# An antibody Fv against a Bro-N domain-containing protein

This site on a Bro-N domain-containing protein poses a mixed chemical problem. Nonpolar side chains sit among lysines and an arginine on a helix, and the flanking loops carry both acidic and basic groups. A binder has to cover the nonpolar surface while leaving nearby charges paired or in water.

Target sequence: MEGQITKAFESTSIRTAWNEEEEEWYFSVVDVVGVLTESIDYQTARNYWKVLKARLKSEGFEPVTNCNQLKMKSADGKMRLTDVANTEQLLRIIQSVPSKKAEPFKMWLAQVGRERIENIAGNQKETSEKN

Starting Fv: VH: EVQLVQSGAEVKKPGSSVKVSCKASGGTFKLYTISWVRQAPGQGLEWMGAILPMLDKANYAQKFQGRVTITADESTSTAYMELSSLRSEDTAVYYCARLDIFSDYLDYWGQGTLVTVSS VL: NFMLTQPHSVSESPGKTVTISCTRSSGSIGSSFVQWYQQRPGSAPTTVIYEDSKRPSGVPDRFSGSIDSSSNSASLTISGLKTEDEADYYCQSGSIVKSIVVFGGGTKLTVL

Co-folded model of the target and the binder:
Amino acid sequence: MEGQITKAFESTSIRTAWNEEEEEWYFSVVDVVGVLTESIDYQTARNYWKVLKARLKSEGFEPVTNCNQLKMKSADGKMRLTDVANTEQLLRIIQSVPSKKAEPFKMWLAQVGRERIENIAGNQKETSEKN
Amino acid sequence: EVQLVQSGAEVKKPGSSVKVSCKASGGTFKLYTISWVRQAPGQGLEWMGAILPMLDKANYAQKFQGRVTITADESTSTAYMELSSLRSEDTAVYYCARLDIFSDYLDYWGQGTLVTVSS
Amino acid sequence: NFMLTQPHSVSESPGKTVTISCTRSSGSIGSSFVQWYQQRPGSAPTTVIYEDSKRPSGVPDRFSGSIDSSSNSASLTISGLKTEDEADYYCQSGSIVKSIVVFGGGTKLTVL
């Protein structure tokens, strides 16, 4: 998956991919849930996403739970179908999960989006000033 | 509306075990964590552990690790807490309460079950 | 593991305001949400504040919660005290993911 890269939020790695057609970043939902729940490992984060997804579905939030899937590289090196979400979907997921990490993570999302937009425009000076 | 109804009071001898039940109604049992909290006479609240029924996964306070077993039965919407090797210091009211795993607060509480440990 | 320390008792007259403190011994008070529970004699606790400062439905707005990072503490404030507010109050914080859920020692509120 040549488009997949890992971006760091604090000490936590989040798998991301750029969608050229939509011009949007997509993020591994399990990696984000792991941040929000402060999960100690990937399996714990997967379990919490399973529960959260079921809760959101039971409350009628299916558009949020109907995430796209991309094959992404797992820790064992294998490519697996992974639920991914764009920024808008993530913000709705974050609103549904009370977490002390939510505000720092939203700021990080904005920075990731801003850096891509500014790099596409080719203006490194403005990126530096707005950080 | 969610209600948690616990089993009745028990009198136990030191060295035995007790198993308290907590039946939930009015909600989706498997999606929420059930926590167990005890209160000795005249004392404060003490968290013992919790179970998330959908995952069949229990977490225990270190103080109780090895003596407490928390289980759940989705078919009856009932959680159980079993405390073994009872001592007189285990005399307390035992509460179940629903815990939200994302903000870690306890919203619905059972009525409490008095367990008395005496020789 | 950390401890949450509360005053053993507080008292105040009807109509006045009381503040109950909850001080965390290690790590930041802001790293986890703080909840507050009211317990009347012979009854199970009930939630009066969750997620630092939110009130469940049915809890009057004279109950408020706050966080003070400089003193590493949380506070429960009850204004317009009523005799029905006489109870024990417990703060609680921690994380079930880390198997750490901690209650404060409790504060007995007397309304004189």

All structures and binding changes here are computed from modelled interfaces, and none is measured. Binder residues are labelled heavy or light and numbered sequentially along each chain; unlabelled residues belong to the target.

In the starting design, the heavy chain covers the helix from N47 to R55, with heavy D100 forming a salt bridge to R55. The light chain meets the P98–K100 loop on one side and E38 and Y48 on the other.

## The P98–K100 loop

The first variant, heavy S103Q + light G30D + light V97A, leaves predicted affinity about level. Heavy Q103 rests against P98 as the serine does, while light D30 loses the glycine's backbone hydrogen bond to K100 and light A97 only grazes Y48. Heavy F102 also loses T37. Gains and losses may cancel, and the starting design remains the current lead.

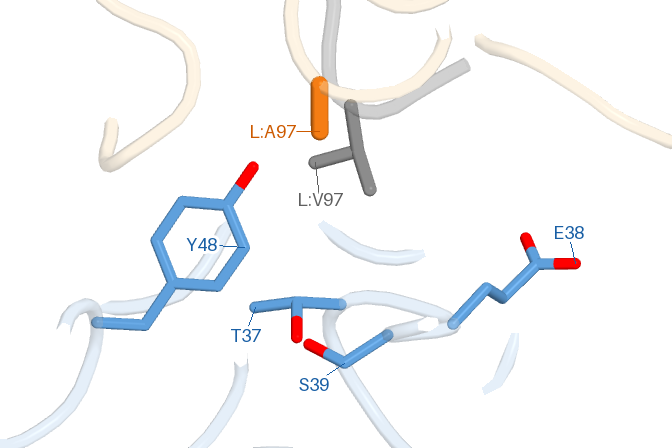
Light V97A near T37, E38 and Y48, with the old side chain gray, the new one orange and target residues blue. These views use one predicted model apiece and draw its polar contacts as dashes; the discussion ignores those that don't recur across predictions.

Light F33L is predicted to destabilize the complex severely. The phenylalanine lies across P98, S99 and K100, and with leucine the binder cannot be placed reliably. A broad, flat ring probably covers this loop in a way that a smaller, branched side chain cannot.

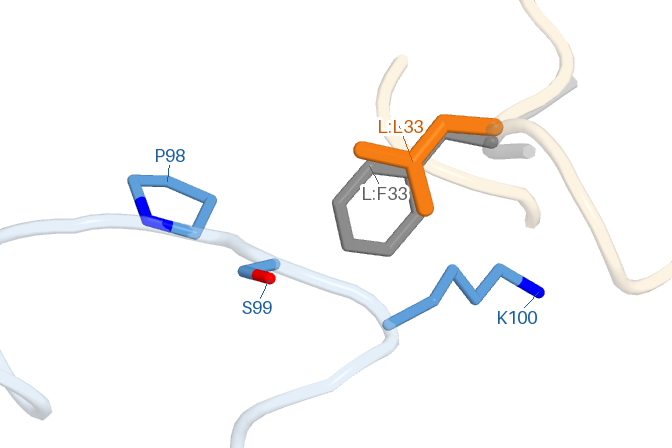
Light F33L beside P98, S99 and K100, laid onto the earlier design's pose.

## The central helix

With heavy M54V + heavy L55Y + light G30W, predicted affinity falls sharply. In the current lead, heavy M54 and heavy L55 together cover N47, K50, V51 and A54, and light G30 bonds to K100. The variant has no dependable bound structure. Crowding by the new aromatic rings is plausible, but no single replacement can be blamed.

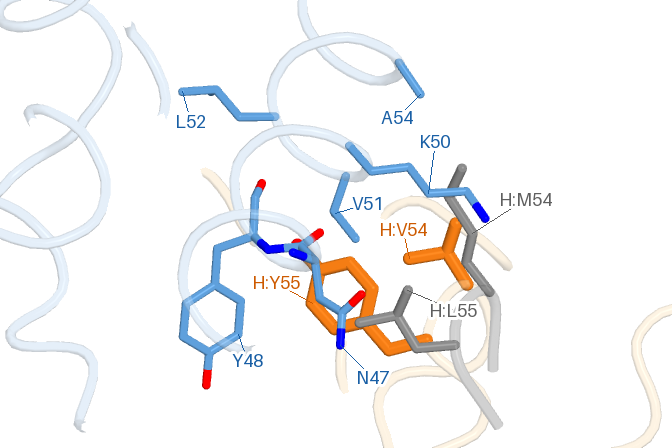
Heavy M54V + heavy L55Y near N47, K50, V51 and A54, laid onto the earlier pose.

Heavy I34Y + heavy I101L + light V97A is also a much poorer predicted binder. Heavy I101 and light V97 both touch Y48, whereas heavy I34 has no steady target contact. Reshaping both partners of the tyrosine may loosen the fit, though the new geometry is too uncertain to tell.

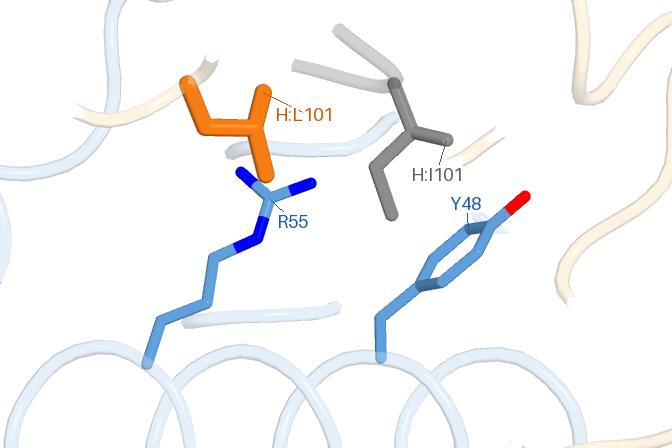
Heavy I101L near Y48 and R55, laid onto the earlier pose.

## Light CDR3 and the T37–I40 stretch

Light I96L + light V97A + light S99Q is predicted to stabilize the complex and becomes the current lead. Light A97 keeps contact with Y48 and adds a hydrogen bond to it from its own backbone. Light L96 and light Q99 brush Y48 and I40 respectively, from positions with no steady contact before. Elsewhere, heavy I101 gains V51 and heavy F102 gains P98. Alanine may let the loop settle closer, but it also appears in earlier variants that bring no gain, so the credit stays with the set.

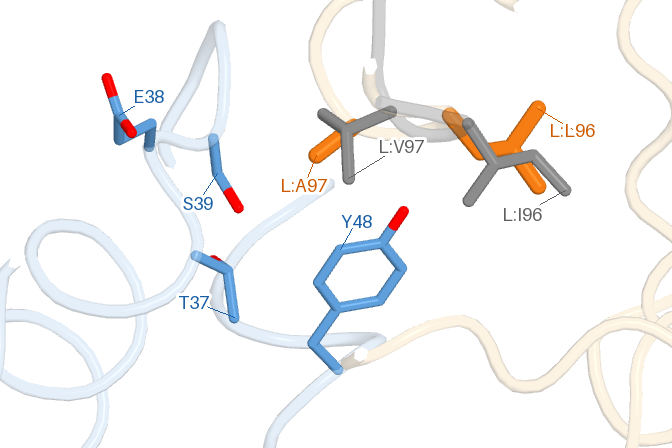
Light V97A + light I96L near T37, E38, S39 and Y48.

Predicted affinity rises again with light K98Q, which is carried forward. The lysine's salt bridge with E38 gives way to a hydrogen bond from glutamine to the E38 backbone and a contact with I40. Light A97 gains a backbone-to-backbone hydrogen bond with I40, and heavy L55 reaches K50. Close pairing with the target's main chain appears to be worth more here than a charge pair.

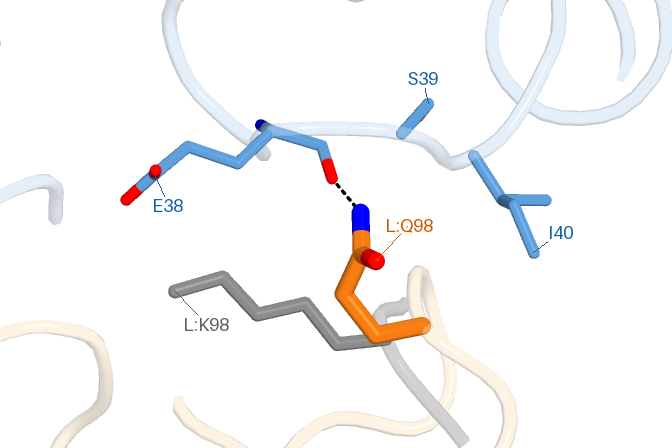
Light K98Q beside E38, S39 and I40.

## Light CDR2 at P98

Light E51M gives a poorer predicted binder than the current lead. Both side chains lie against P98, so the local contacts do not explain the drop. Farther away, light A97 no longer sits snugly against Y48.

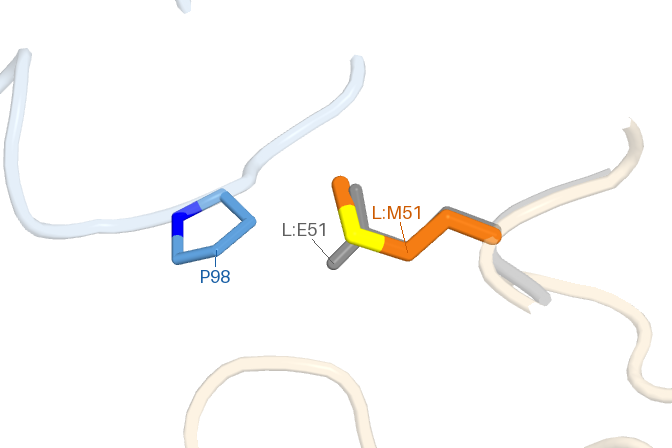
Light E51M beside P98.

## Around Y48 and E38

Heavy L31P + heavy I101L + light A97V is predicted to destabilize the complex greatly. In the current lead, heavy L31 touches R55 and bonds to it through its backbone, heavy I101 covers Y48 and V51, and light A97 bonds to I40 and Y48. No reliable arrangement emerges for the variant. Proline could distort its loop, but either of the other replacements could also be responsible.

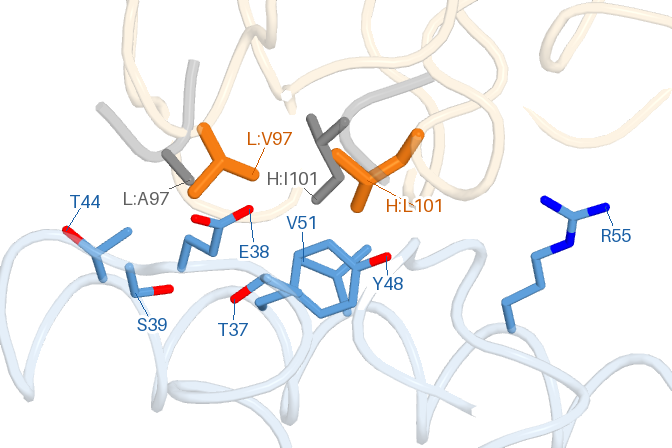
Light A97V + heavy I101L with T37, Y48, V51 and R55.

Predicted affinity also falls steeply for heavy L52T + heavy I101L + light A97S. Small polar residues replace nonpolar ones that touch V51 (heavy L52) and T37 and Y48 (light A97), and the binding geometry becomes uncertain. Every variant containing heavy I101L fares badly, which suggests that isoleucine's shape matters, although that replacement is never tested alone.

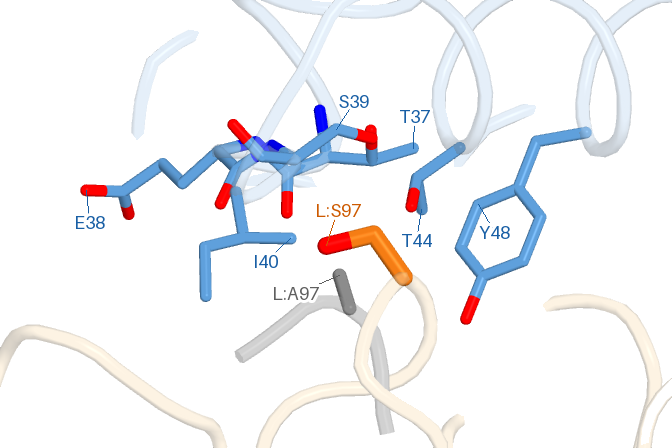
Light A97S near T37, I40 and Y48, laid onto the earlier pose.

Light A97V alone makes a far poorer predicted binder. Valine still touches T37 and Y48, but the backbone hydrogen bonds to I40 and Y48 disappear, and light E51 loses P98. This isolates the value of alanine over valine in the current lead: the branched side chain probably holds the backbone too far from its partners.

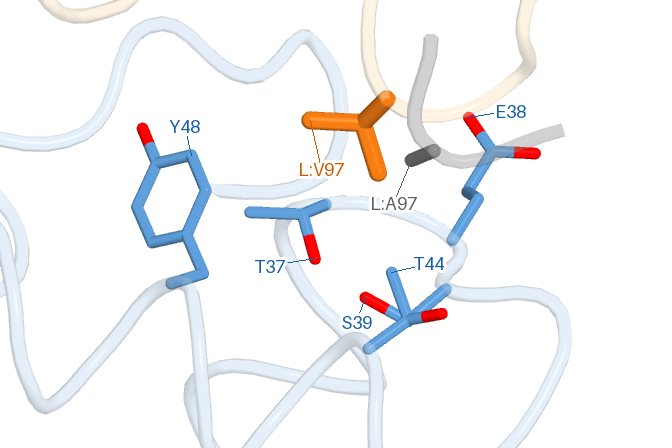
Light A97V among T37, E38, S39, T44 and Y48.

With light Q98R, predicted affinity falls. Arginine lies against E38 but forms no salt bridge, and it gives up both the bond to the E38 backbone and the contact with I40. A new contact between heavy S103 and P98 evidently does not compensate. Glutamine thus outperforms both basic residues tried here.

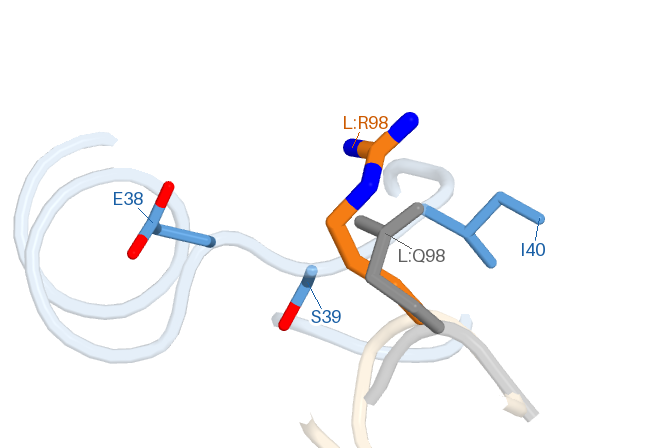
Light Q98R beside E38, S39 and I40.

Heavy L31D + light A97V + light Q98K is predicted to destabilize the complex. It adds salt bridges from heavy D31 to R55 and from light K98 to E38, yet loses the hydrogen bonds made by light A97 and light Q98. The drop is milder than for light A97V alone, so the charge pairs may repay part of the cost.

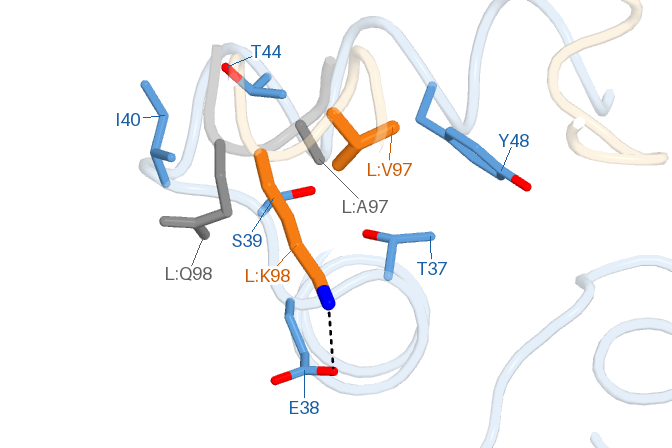
Light A97V + light Q98K near T37, E38, I40 and Y48.

## The heavy chain along V51 and R55

Heavy I34Y + heavy M54L + light E51M is a better predicted binder and becomes the current lead. Heavy Y34 makes no steady target contact, heavy L54 keeps V51 but releases K50 and A54, and light M51 stays on P98. The new contacts lie in heavy CDR3, where heavy I101 reaches L52 and R55 and heavy F102 reaches L56, while light A97 eases away from Y48. The benefit may therefore be indirect, through repositioning of the heavy loop. Light E51M is unfavorable alone and heavy I34Y appears in an earlier losing set, so context seems to matter and no one replacement earns the credit.

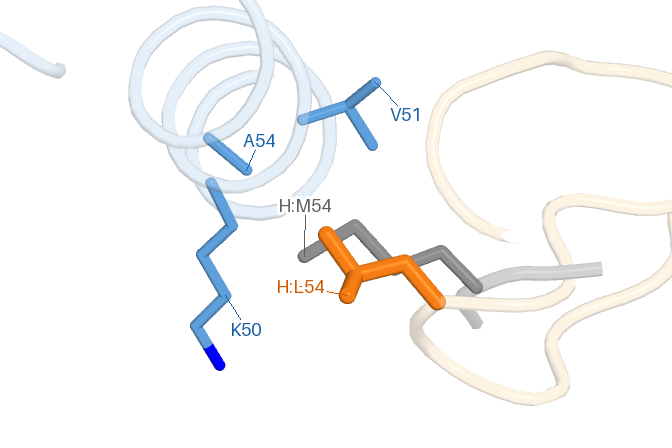
Heavy M54L beside K50, V51 and A54.

For heavy L55I + heavy D100W + heavy F102V, predicted affinity falls a long way. In the current lead, heavy L55 touches N47 and K50, heavy D100 pairs with R55, and heavy F102 nestles among L52, R55, L56, E59 and S96. The variant cannot be positioned with confidence. Losing the acid and the phenyl ring together is a likely cause.

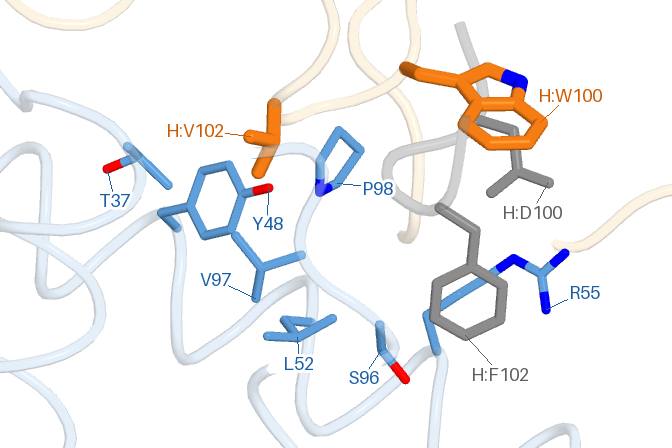
Heavy F102V + heavy D100W near L52, R55 and S96, laid onto the earlier pose.

Heavy L31K + heavy S103Q + light D52K is predicted to destabilize the complex strongly. One lysine replaces a leucine lying against A54 and R55, and the other replaces the salt-bridge partner of K100; heavy S103 only skims P98. Charge repulsion is a reasonable inference, though there is no trustworthy structure to check it against.

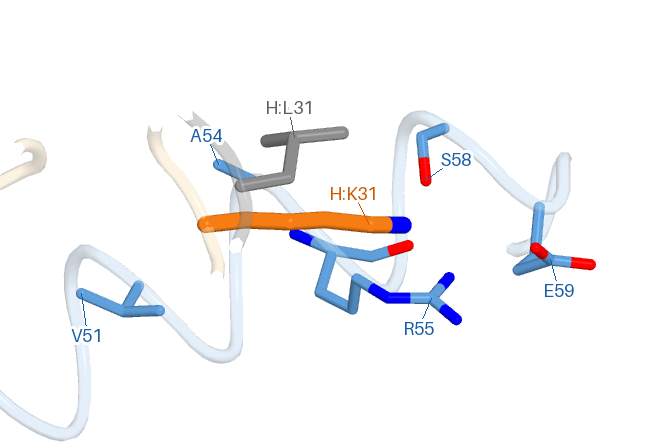
Heavy L31K near A54, R55, S58 and E59, laid onto the earlier pose.

## The whole interface

The best design carries heavy I34Y + heavy M54L + light E51M + light I96L + light V97A + light K98Q + light S99Q. It is a far better predicted binder than the start, and its interface is modelled with confidence.

Final Fv: VH: EVQLVQSGAEVKKPGSSVKVSCKASGGTFKLYTYSWVRQAPGQGLEWMGAILPLLDKANYAQKFQGRVTITADESTSTAYMELSSLRSEDTAVYYCARLDIFSDYLDYWGQGTLVTVSS VL: NFMLTQPHSVSESPGKTVTISCTRSSGSIGSSFVQWYQQRPGSAPTTVIYMDSKRPSGVPDRFSGSIDSSSNSASLTISGLKTEDEADYYCQSGSLAQQIVVFGGGTKLTVL

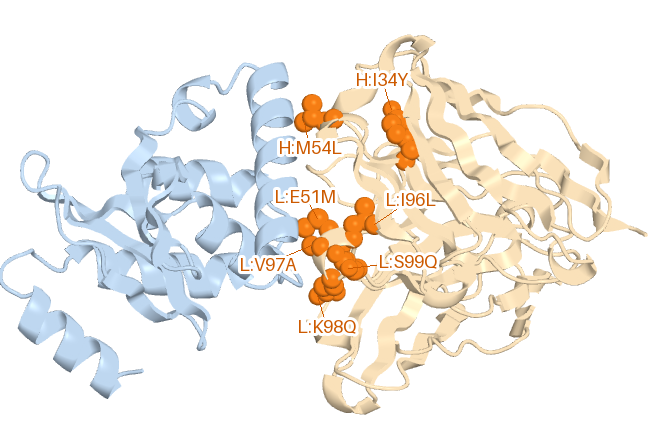
The final complex, with the target pale blue, the binder pale orange and side chains that differ from the start as orange spheres.

The predictions favor a nonpolar center, with heavy I101 and the ring of heavy F102 against the helix around L52 and R55, flanked by leucines at heavy 31, 52, 54 and 55. Acids at heavy 100 and light 52 pair with R55 and K100, and aromatic light F33 covers the P98–K100 loop. Near T37–I40, they favor a small alanine at light 97, which permits backbone hydrogen bonding, and a neutral glutamine at light 98. In the final model, light Q98 rests against E38 without its earlier hydrogen bond, while light Q99 touches I40 and bonds to T44.

The clearest things to avoid are leucine at light 33 and, in the remodelled light CDR3, valine at light 97 or a basic residue at light 98. Combined replacements also argue, less directly, against reshaping heavy 100–102 or placing positive charge opposite R55 and K100.